Interviewer: The target is a DUF559 domain-containing protein from a Cloacimonadota bacterium.

Target sequence: MKYEKVSILSITKICRELRKNSTPSEKVFWEKVRAHRFMGLKFKRQEPIIFEYDNSKHFFVADFLCLNNKLIIEVDGKIHDYQKNHDKIRDNILTTLGYEVIRIKNEEVLNDVNLVMIKLKKKIDEMGKPCLSPTLSMERE

Starting minibinder: QSEEEMIVKAKASLYRAYQKNGYDGFEEIKKRFSEEQLRIALEELKKIGNPFVVDFVDQIFAIMDQ

Predicted starting complex, target first:
């Protein structure tokens, strides 16, 4: 399925603008992960994730995306009632697409980003383990 | 700044509100853009957004029409 050029340009312009106007916590986190600084991994910021829903193409914008392991990191402020249900549905869609979503609070990043990075490394290391056994990996044949 | 640039800035700000601040984020956005700019940005987001963005956009329209 093919996006119209205009729609892709609009998404690209939105993401570019989001990068220009990063929040303080996003800036702090980005400095820790840009240029392969964190575990040698490649991170992108404000990256569009294109998906199909109900026979139409849609997008989410990931705050941070690690391409190496399909990891999305969202740096969020205070959660509102409106956001709780939408976040769960969005995360379910992203999980179905093969992404792992980790949410980090703005306060955690601003108060002690080094602790955030330690916790994140631990989570990524746990993700890097094979699924429960090599036998399970062979079953996908 | 061109009108096109302002519309892109409004769209990005509205998308961030959808993603992070909900309707509370809209009150700050109202201070930065004209109603005409916001209505154009909302209509354009509705065309390319997911159903949840569409729901957010429709609620913002309801707020603006009060």
């Amino acid at each position: 399925m093919k996006y119209e050029k205009v729609s892709i340009l609009s998404i690209t312009k939105i993401c570019r603008e989001l990068r220009k106007n990063s929040t303080p916590s996003e800036k702090v986190f980005w400095e820790k992960v840009r240029a392969h600084r964190f575990m040698g991994l490649k991170f992108k910021r404000q990256e569009p994730i294109i998906f199909e829903y109900d026979n139409s193409k849609h997008f989410f914008v990931a705050d941070f995306l690690c391409l190496n392991n399909k990891l999305i990191i969202e740096v969020d402020g205070k959660i509102h009632d409106y956001q709780k249900n939408h976040d769960k549905i969005r995360d379910n869609i992203l999980t179905t697409l093969g992404y792992e979503v980790i949410r980090i609070k703005n306060e955690e990043v601003l108060n002690d980003v080094n602790l955030v990075m330690i916790k994140l490394k631990k989570k990524i290391d746990e993700m890097g383990k094979p699924c429960l056994s090599p036998t399970l990996s062979m079953e996908r044949e | 700044q061109s009108e096109e640039e302002m519309i892109v800035k409004a769209k990005a700000s509205l998308y961030r509100a959808y993603q992070k601040n909900g309707y509370d984020g809209f009150e700050e956005i109202k201070k930065r853009f004209s109603e005409e700019q916001l209505r154009i940005a909302l209509e354009e987001l509705k065309k390319i957004g997911n159903p949840f963005v569409v729901d957010f956009v429709d609620q913002i329209f309801a707020i603006m029409d009060q």

All structures and binding changes here are computed, and none is confirmed by measurement.

The binder's loop residue Asn50 rests against target His58 and hydrogen-bonds to the Phe59 backbone. What is predicted for Asn50Asp?

Designer: Probably stronger engagement, so it carries forward. Asp50 keeps both contacts and adds a hydrogen bond to target His58, whose ring may favor a carboxylate partner.

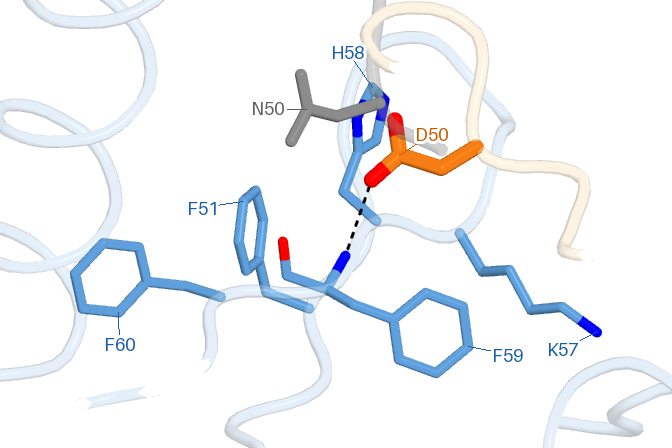
Asn50Asp, with the old side chain gray, the new one orange, and target residues including His58 and Phe59 blue. In every panel, a dashed line is a polar contact in that particular model; the discussion ignores those that don't recur across predictions.

Interviewer: Binder Tyr18, in helix 1, grazes target Gln83 and Arg90, while Tyr23, in helix 2, lies against target Tyr82. Would Tyr18Phe with Tyr23Gln improve on the best design so far?

Designer: No, it is predicted to be a lateral change and isn't kept. Phe18 brushes target Gln83 and Gln23 hardly reaches target Tyr82, suggesting that the aromatic contact is dispensable.

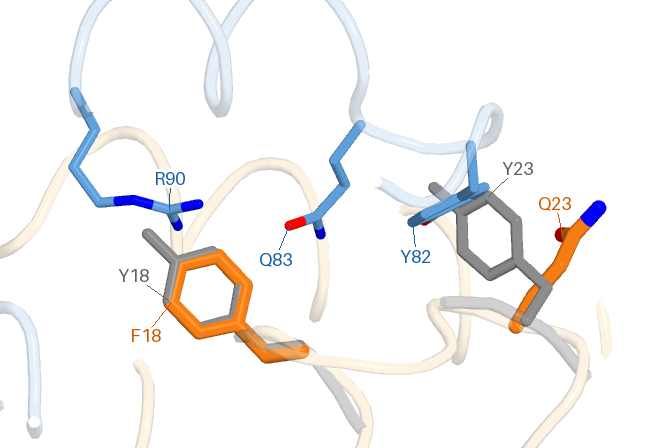
Tyr18Phe and Tyr23Gln with target Tyr82, Gln83 and Arg90.

Interviewer: Ala12, in the binder's first helix, sits against target Glu17 and Leu18. Does Ala12Asn hurt?

Designer: Yes, it hurts predicted binding. Asparagine meets the same residues, probably crowding a polar amide into a spot suited to a methyl group.

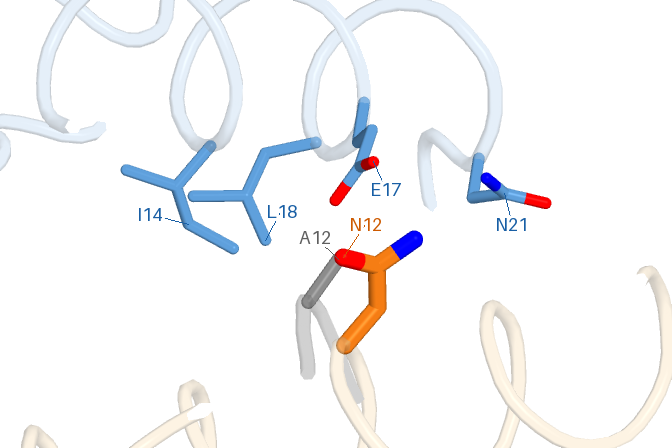
Ala12Asn with target Ile14, Glu17, Leu18 and Asn21.

Interviewer: Is binding preserved when Ala12Met and Tyr23Met replace that alanine and the tyrosine beside target Tyr82?

Designer: No, it is predicted to fall. Met12 additionally reaches target Ile14 and Asn21, while Met23 only skims target Lys84. Crowding at position 12 would fit both mutants there, though this pair doesn't isolate it.

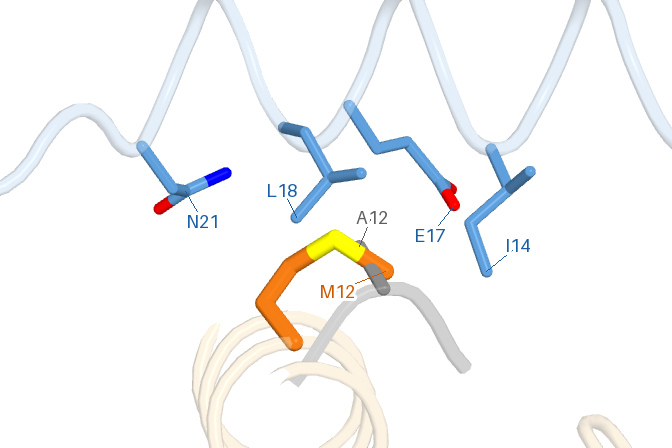
Ala12Met with target Ile14, Glu17, Leu18 and Asn21.

Interviewer: The backbone of binder Asn21, in helix 1, hydrogen-bonds to target His80. What should Asn21Glu do together with Tyr23Val?

Designer: Engagement is predicted to strengthen, and both carry forward. Glu21 only grazes target His80 and Val23 has no steady partner, so local contacts don't explain it. Farther off, binder Ile48 gains contact with target Ser10 and Ile11.

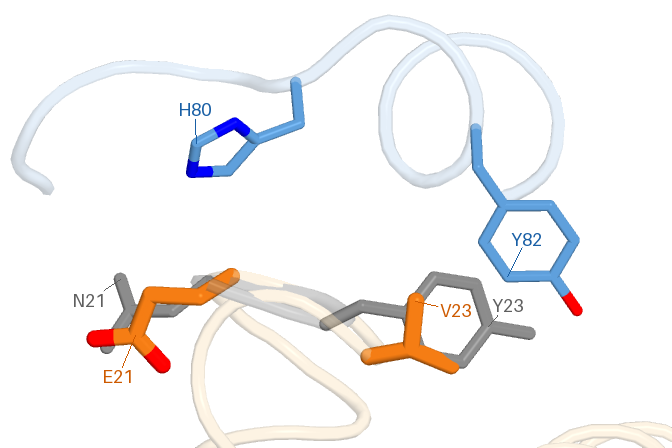
Asn21Glu and Tyr23Val with target His80 and Tyr82.

Interviewer: Would Glu21Ile with Asp50Ser be an improvement, replacing that glutamate and the aspartate bonded to target His58 and Phe59?

Designer: No, a large predicted setback. Ser50 still touches target His58 but loses both hydrogen bonds, and Ile21 makes only glancing contacts. The lost bonds are the likelier cause, though either substitution could contribute.

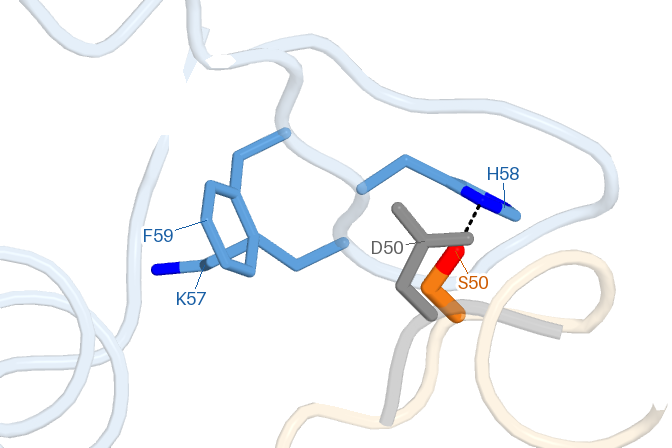
Asp50Ser with target Lys57, His58 and Phe59.

Interviewer: Binder Lys20, in helix 1, forms salt bridges with target Asp63, Glu74 and Asp76. Does Lys20Arg with Asp50Leu hurt?

Designer: Yes, predicted binding drops sharply. Arg20 still finds acidic partners in target Glu26 and Asp63. Leu50 meets target Phe51 and His58, but its side chain cannot hydrogen-bond, which again suggests that the aspartate's bonds matter.

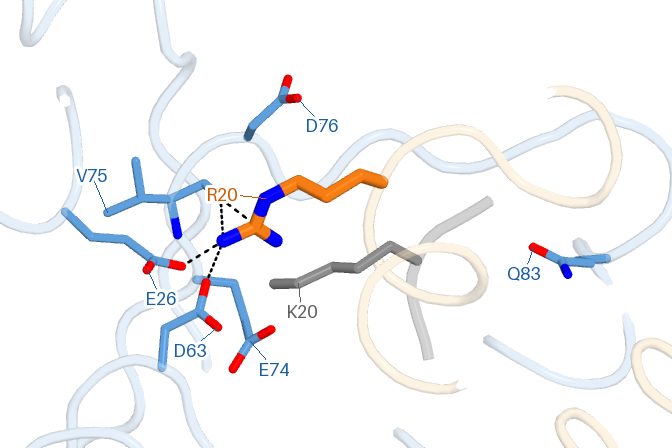
Lys20Arg with target Glu26, Asp63, Glu74, Val75 and Asp76.

Interviewer: Binder Ala17, in helix 1, has no steady target contact. Is binding preserved with Ala17Gly?

Designer: Yes, essentially preserved in the prediction. Glycine makes no lasting contact either, which probably explains it. Alanine stays.

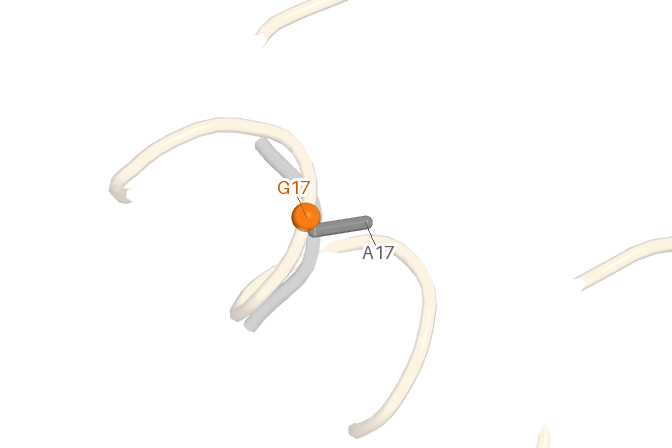
Ala17Gly, with no target residue close enough to draw.

Interviewer: Binder Lys47, in helix 3, brushes target Ser7. What do you expect from Lys47Glu combined with Tyr18Phe?

Designer: Probably no change in predicted engagement, so neither is kept. Glu47 leans on target Val6 and bonds through its backbone to Ser7, while binder Phe18 stays peripheral. Binder Ile48 trades target Ser10 and Ile11 for Ile14, perhaps offsetting any gain.

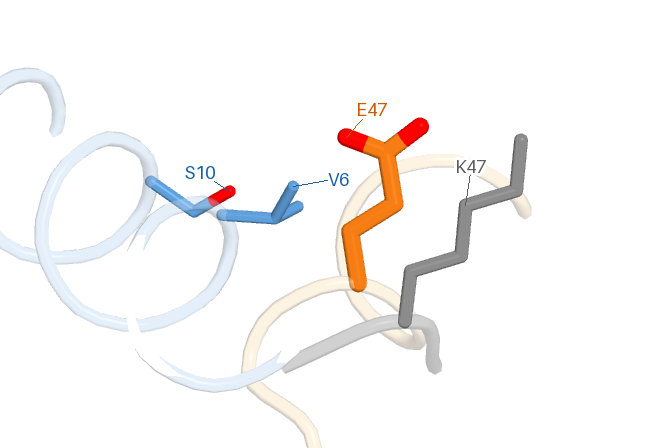
Lys47Glu with target Val6 and Ser10.

Interviewer: Binder Tyr15, in helix 1, contacts target Ile11, Ile14 and Val61 and hydrogen-bonds to the Phe59 backbone. Would Tyr15Val with Tyr18His beat the best design so far?

Designer: Yes, a predicted improvement, and both carry forward. Val15 nestles against target Ile14 and Phe59, while His18 skims target Asp87 and Arg90. Binder Asp50 and Val53 also settle against that Phe59. A smaller residue at 15 may let the binder close around the ring, but the credit belongs to the pair.

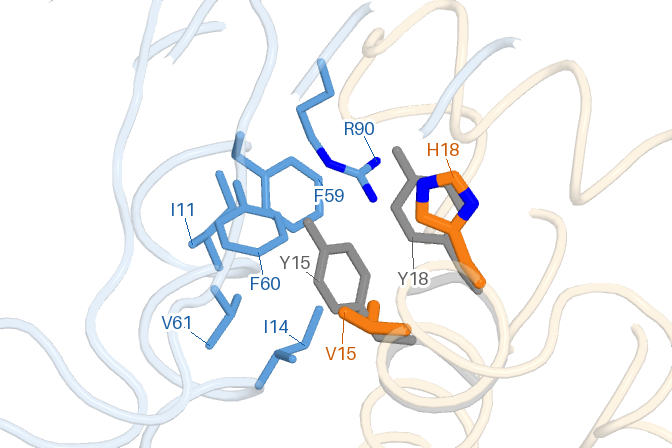
Tyr15Val and Tyr18His with target Ile11, Ile14, Phe59, Val61 and Arg90.

Interviewer: A turn along from Val15, binder Gln19 lies against target Phe60 and Val61, bonding to the latter's backbone. Does Val15Pro with Gln19His hurt?

Designer: Yes, predicted binding suffers greatly. No reliable bound arrangement emerges, so there are no new contacts to read. Proline plausibly disrupts helix 1, and losing the glutamine may add to that.

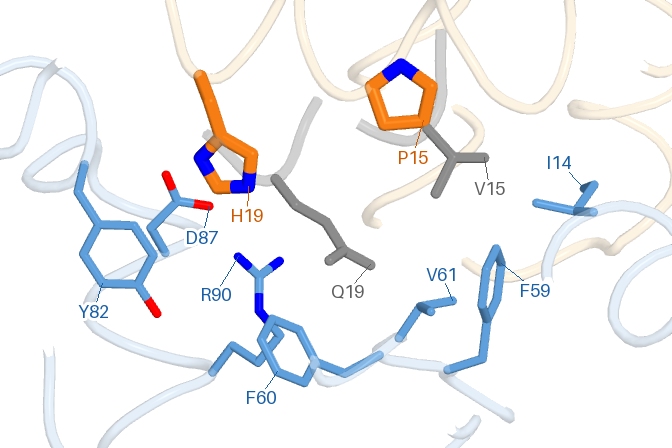
Val15Pro and Gln19His laid onto the earlier design's pose, with target Ile14, Phe59, Phe60 and Val61.

Interviewer: In binder helix 3, Leu45 grazes target Ile14. Ile48 contacts target Ser10, Ile11 and Phe59, and its backbone bonds to Ser7. Is binding preserved with Leu45Tyr and Ile48Tyr?

Designer: No, predicted binding is reduced. Both tyrosines reach target Phe59, and Tyr48 bonds to target Ser10, but binder Asp50 loses its hold on Phe59. The larger rings may displace the loop.

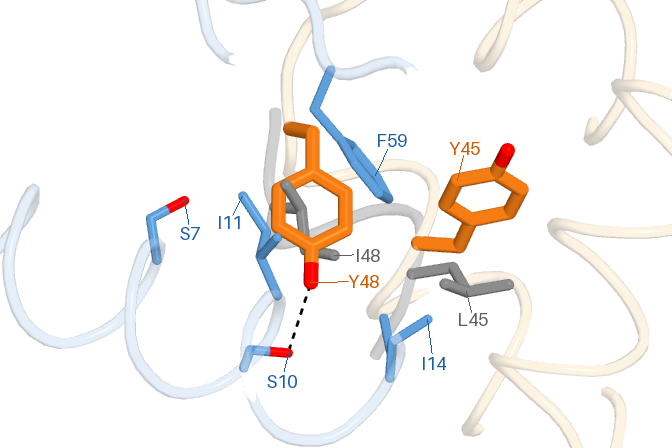
Leu45Tyr and Ile48Tyr with target Ser10, Ile11, Ile14 and Phe59.

Interviewer: What is the consequence of changing only that leucine, with Leu45Trp?

Designer: Probably weaker engagement, by the prediction. Trp45 hardly reaches target Phe59, while binder Asp50 stops resting against that residue and Ile48 leaves target Ser10. Bulk at 45 seems to disturb its neighbors, so leucine stays.

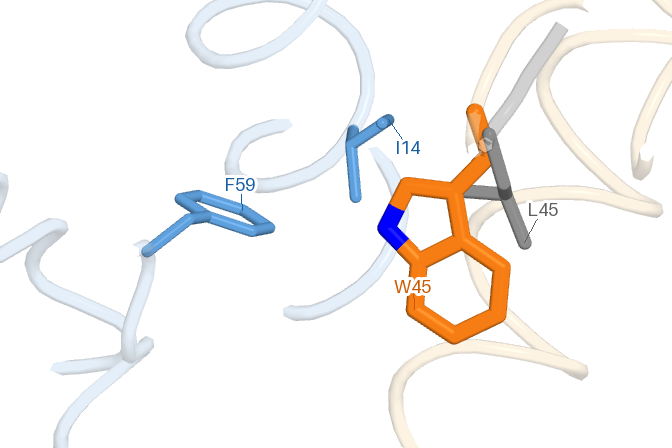
Leu45Trp with target Ile14 and Phe59.

Interviewer: In binder helix 1, Lys9 forms a salt bridge with target Glu17, and His18 skims target Asp87 and Arg90. Would Lys9Tyr with His18Asp be an improvement?

Designer: No, the computed change is lateral, and neither is kept. Tyr9 lies against target Glu17 and Asn21, while Asp18 pairs with target Arg90. The new salt bridge may compensate for the lost one.

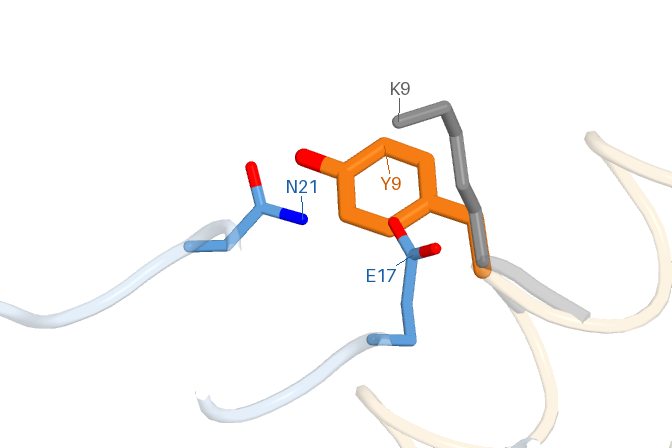
Lys9Tyr with target Glu17 and Asn21.

Interviewer: Gly22, in a binder loop, lightly touches target Lys84. Does Gly22Pro hurt?

Designer: No, predicted binding is essentially unchanged, and glycine stays. Pro22 just brushes target Gln83, and this peripheral loop apparently tolerates the rigid ring.

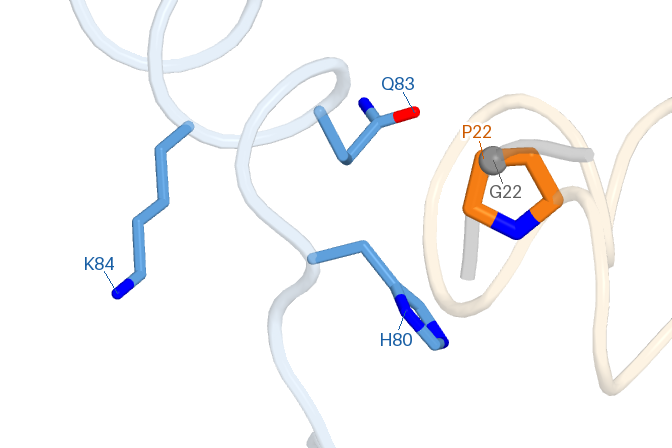
Gly22Pro with target His80, Gln83 and Lys84.

Interviewer: Is binding preserved with Lys20Arg alone, replacing the lysine that bridges target Asp63, Glu74 and Asp76?

Designer: Yes, it is predicted to hold about level, so lysine stays. Arg20 bridges target Glu26 and Asp63 and bonds to the Val75 backbone, so either cation seems to suit this patch. That points to Asp50Leu as the cause of the earlier sharp drop, although the surrounding design has since changed.

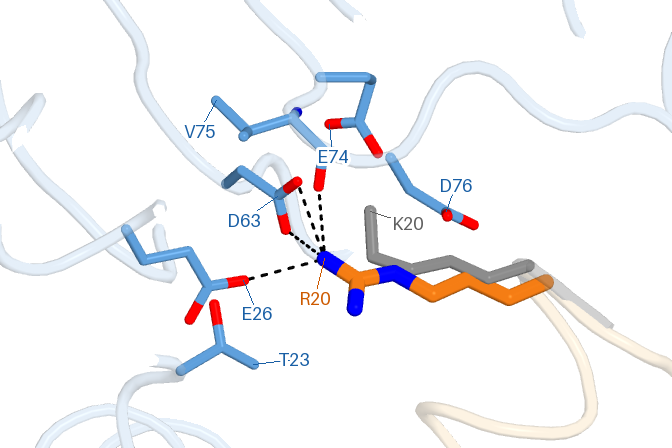
Lys20Arg with target Glu26, Asp63, Glu74, Val75 and Asp76.

Interviewer: Binder Arg32, in helix 2, has no lasting target contact. What is predicted for Arg32Asn?

Designer: Probably no change in engagement, and it isn't kept. Asn32 also lacks a steady partner. Binder Phe52 and Asp55 lose touch with target His86, suggesting those contacts contribute little.

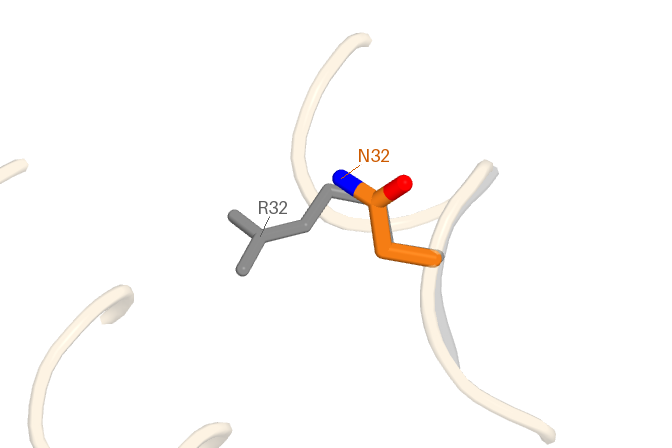
Arg32Asn, with no target residue close enough to draw.

Interviewer: Which design is best overall?

Designer: The one carrying Tyr15Val, Tyr18His, Asn21Glu, Tyr23Val and Asn50Asp. It is predicted to bind far better than the start, with a confidently modelled interface.

Final sequence: QSEEEMIVKAKASLVRAHQKEGVDGFEEIKKRFSEEQLRIALEELKKIGDPFVVDFVDQIFAIMDQ

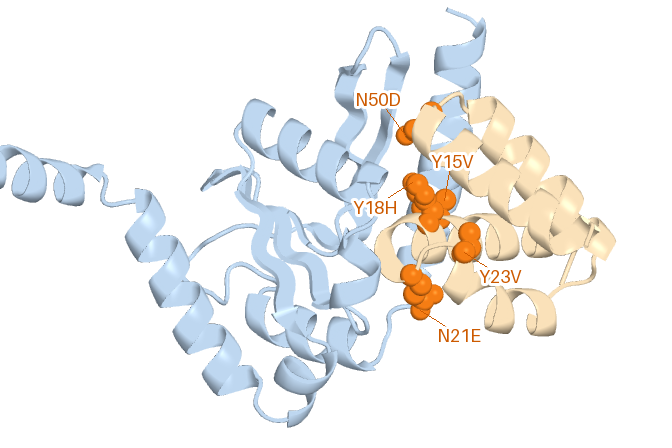
The final complex, with the target pale blue, the binder pale orange and side chains that differ from the start as orange spheres.

Interviewer: What does this target want from a binder?

Designer: The predictions favor a close fit around target His58 and Phe59. Aspartate at binder position 50 supplies hydrogen bonds, while the aliphatic Val15, Ile48 and Val53 gather around the phenylalanine.

Along binder helix 1, they favor a small alanine at 12 against target Glu17 and Leu18, and accept lysine or arginine at 20 facing the acidic patch around target Asp63. Binder Arg16 pairs with target Glu26, and Gln19 bonds to the target's Val61 backbone, though no mutant isolates either role. Binder positions 17, 18, 22 and 32 appear more forgiving.

The predictions argue against larger residues at 12, bulky aromatics at 45 and possibly 48, giving up the aspartate's hydrogen bonds at 50, and probably proline in the middle of helix 1.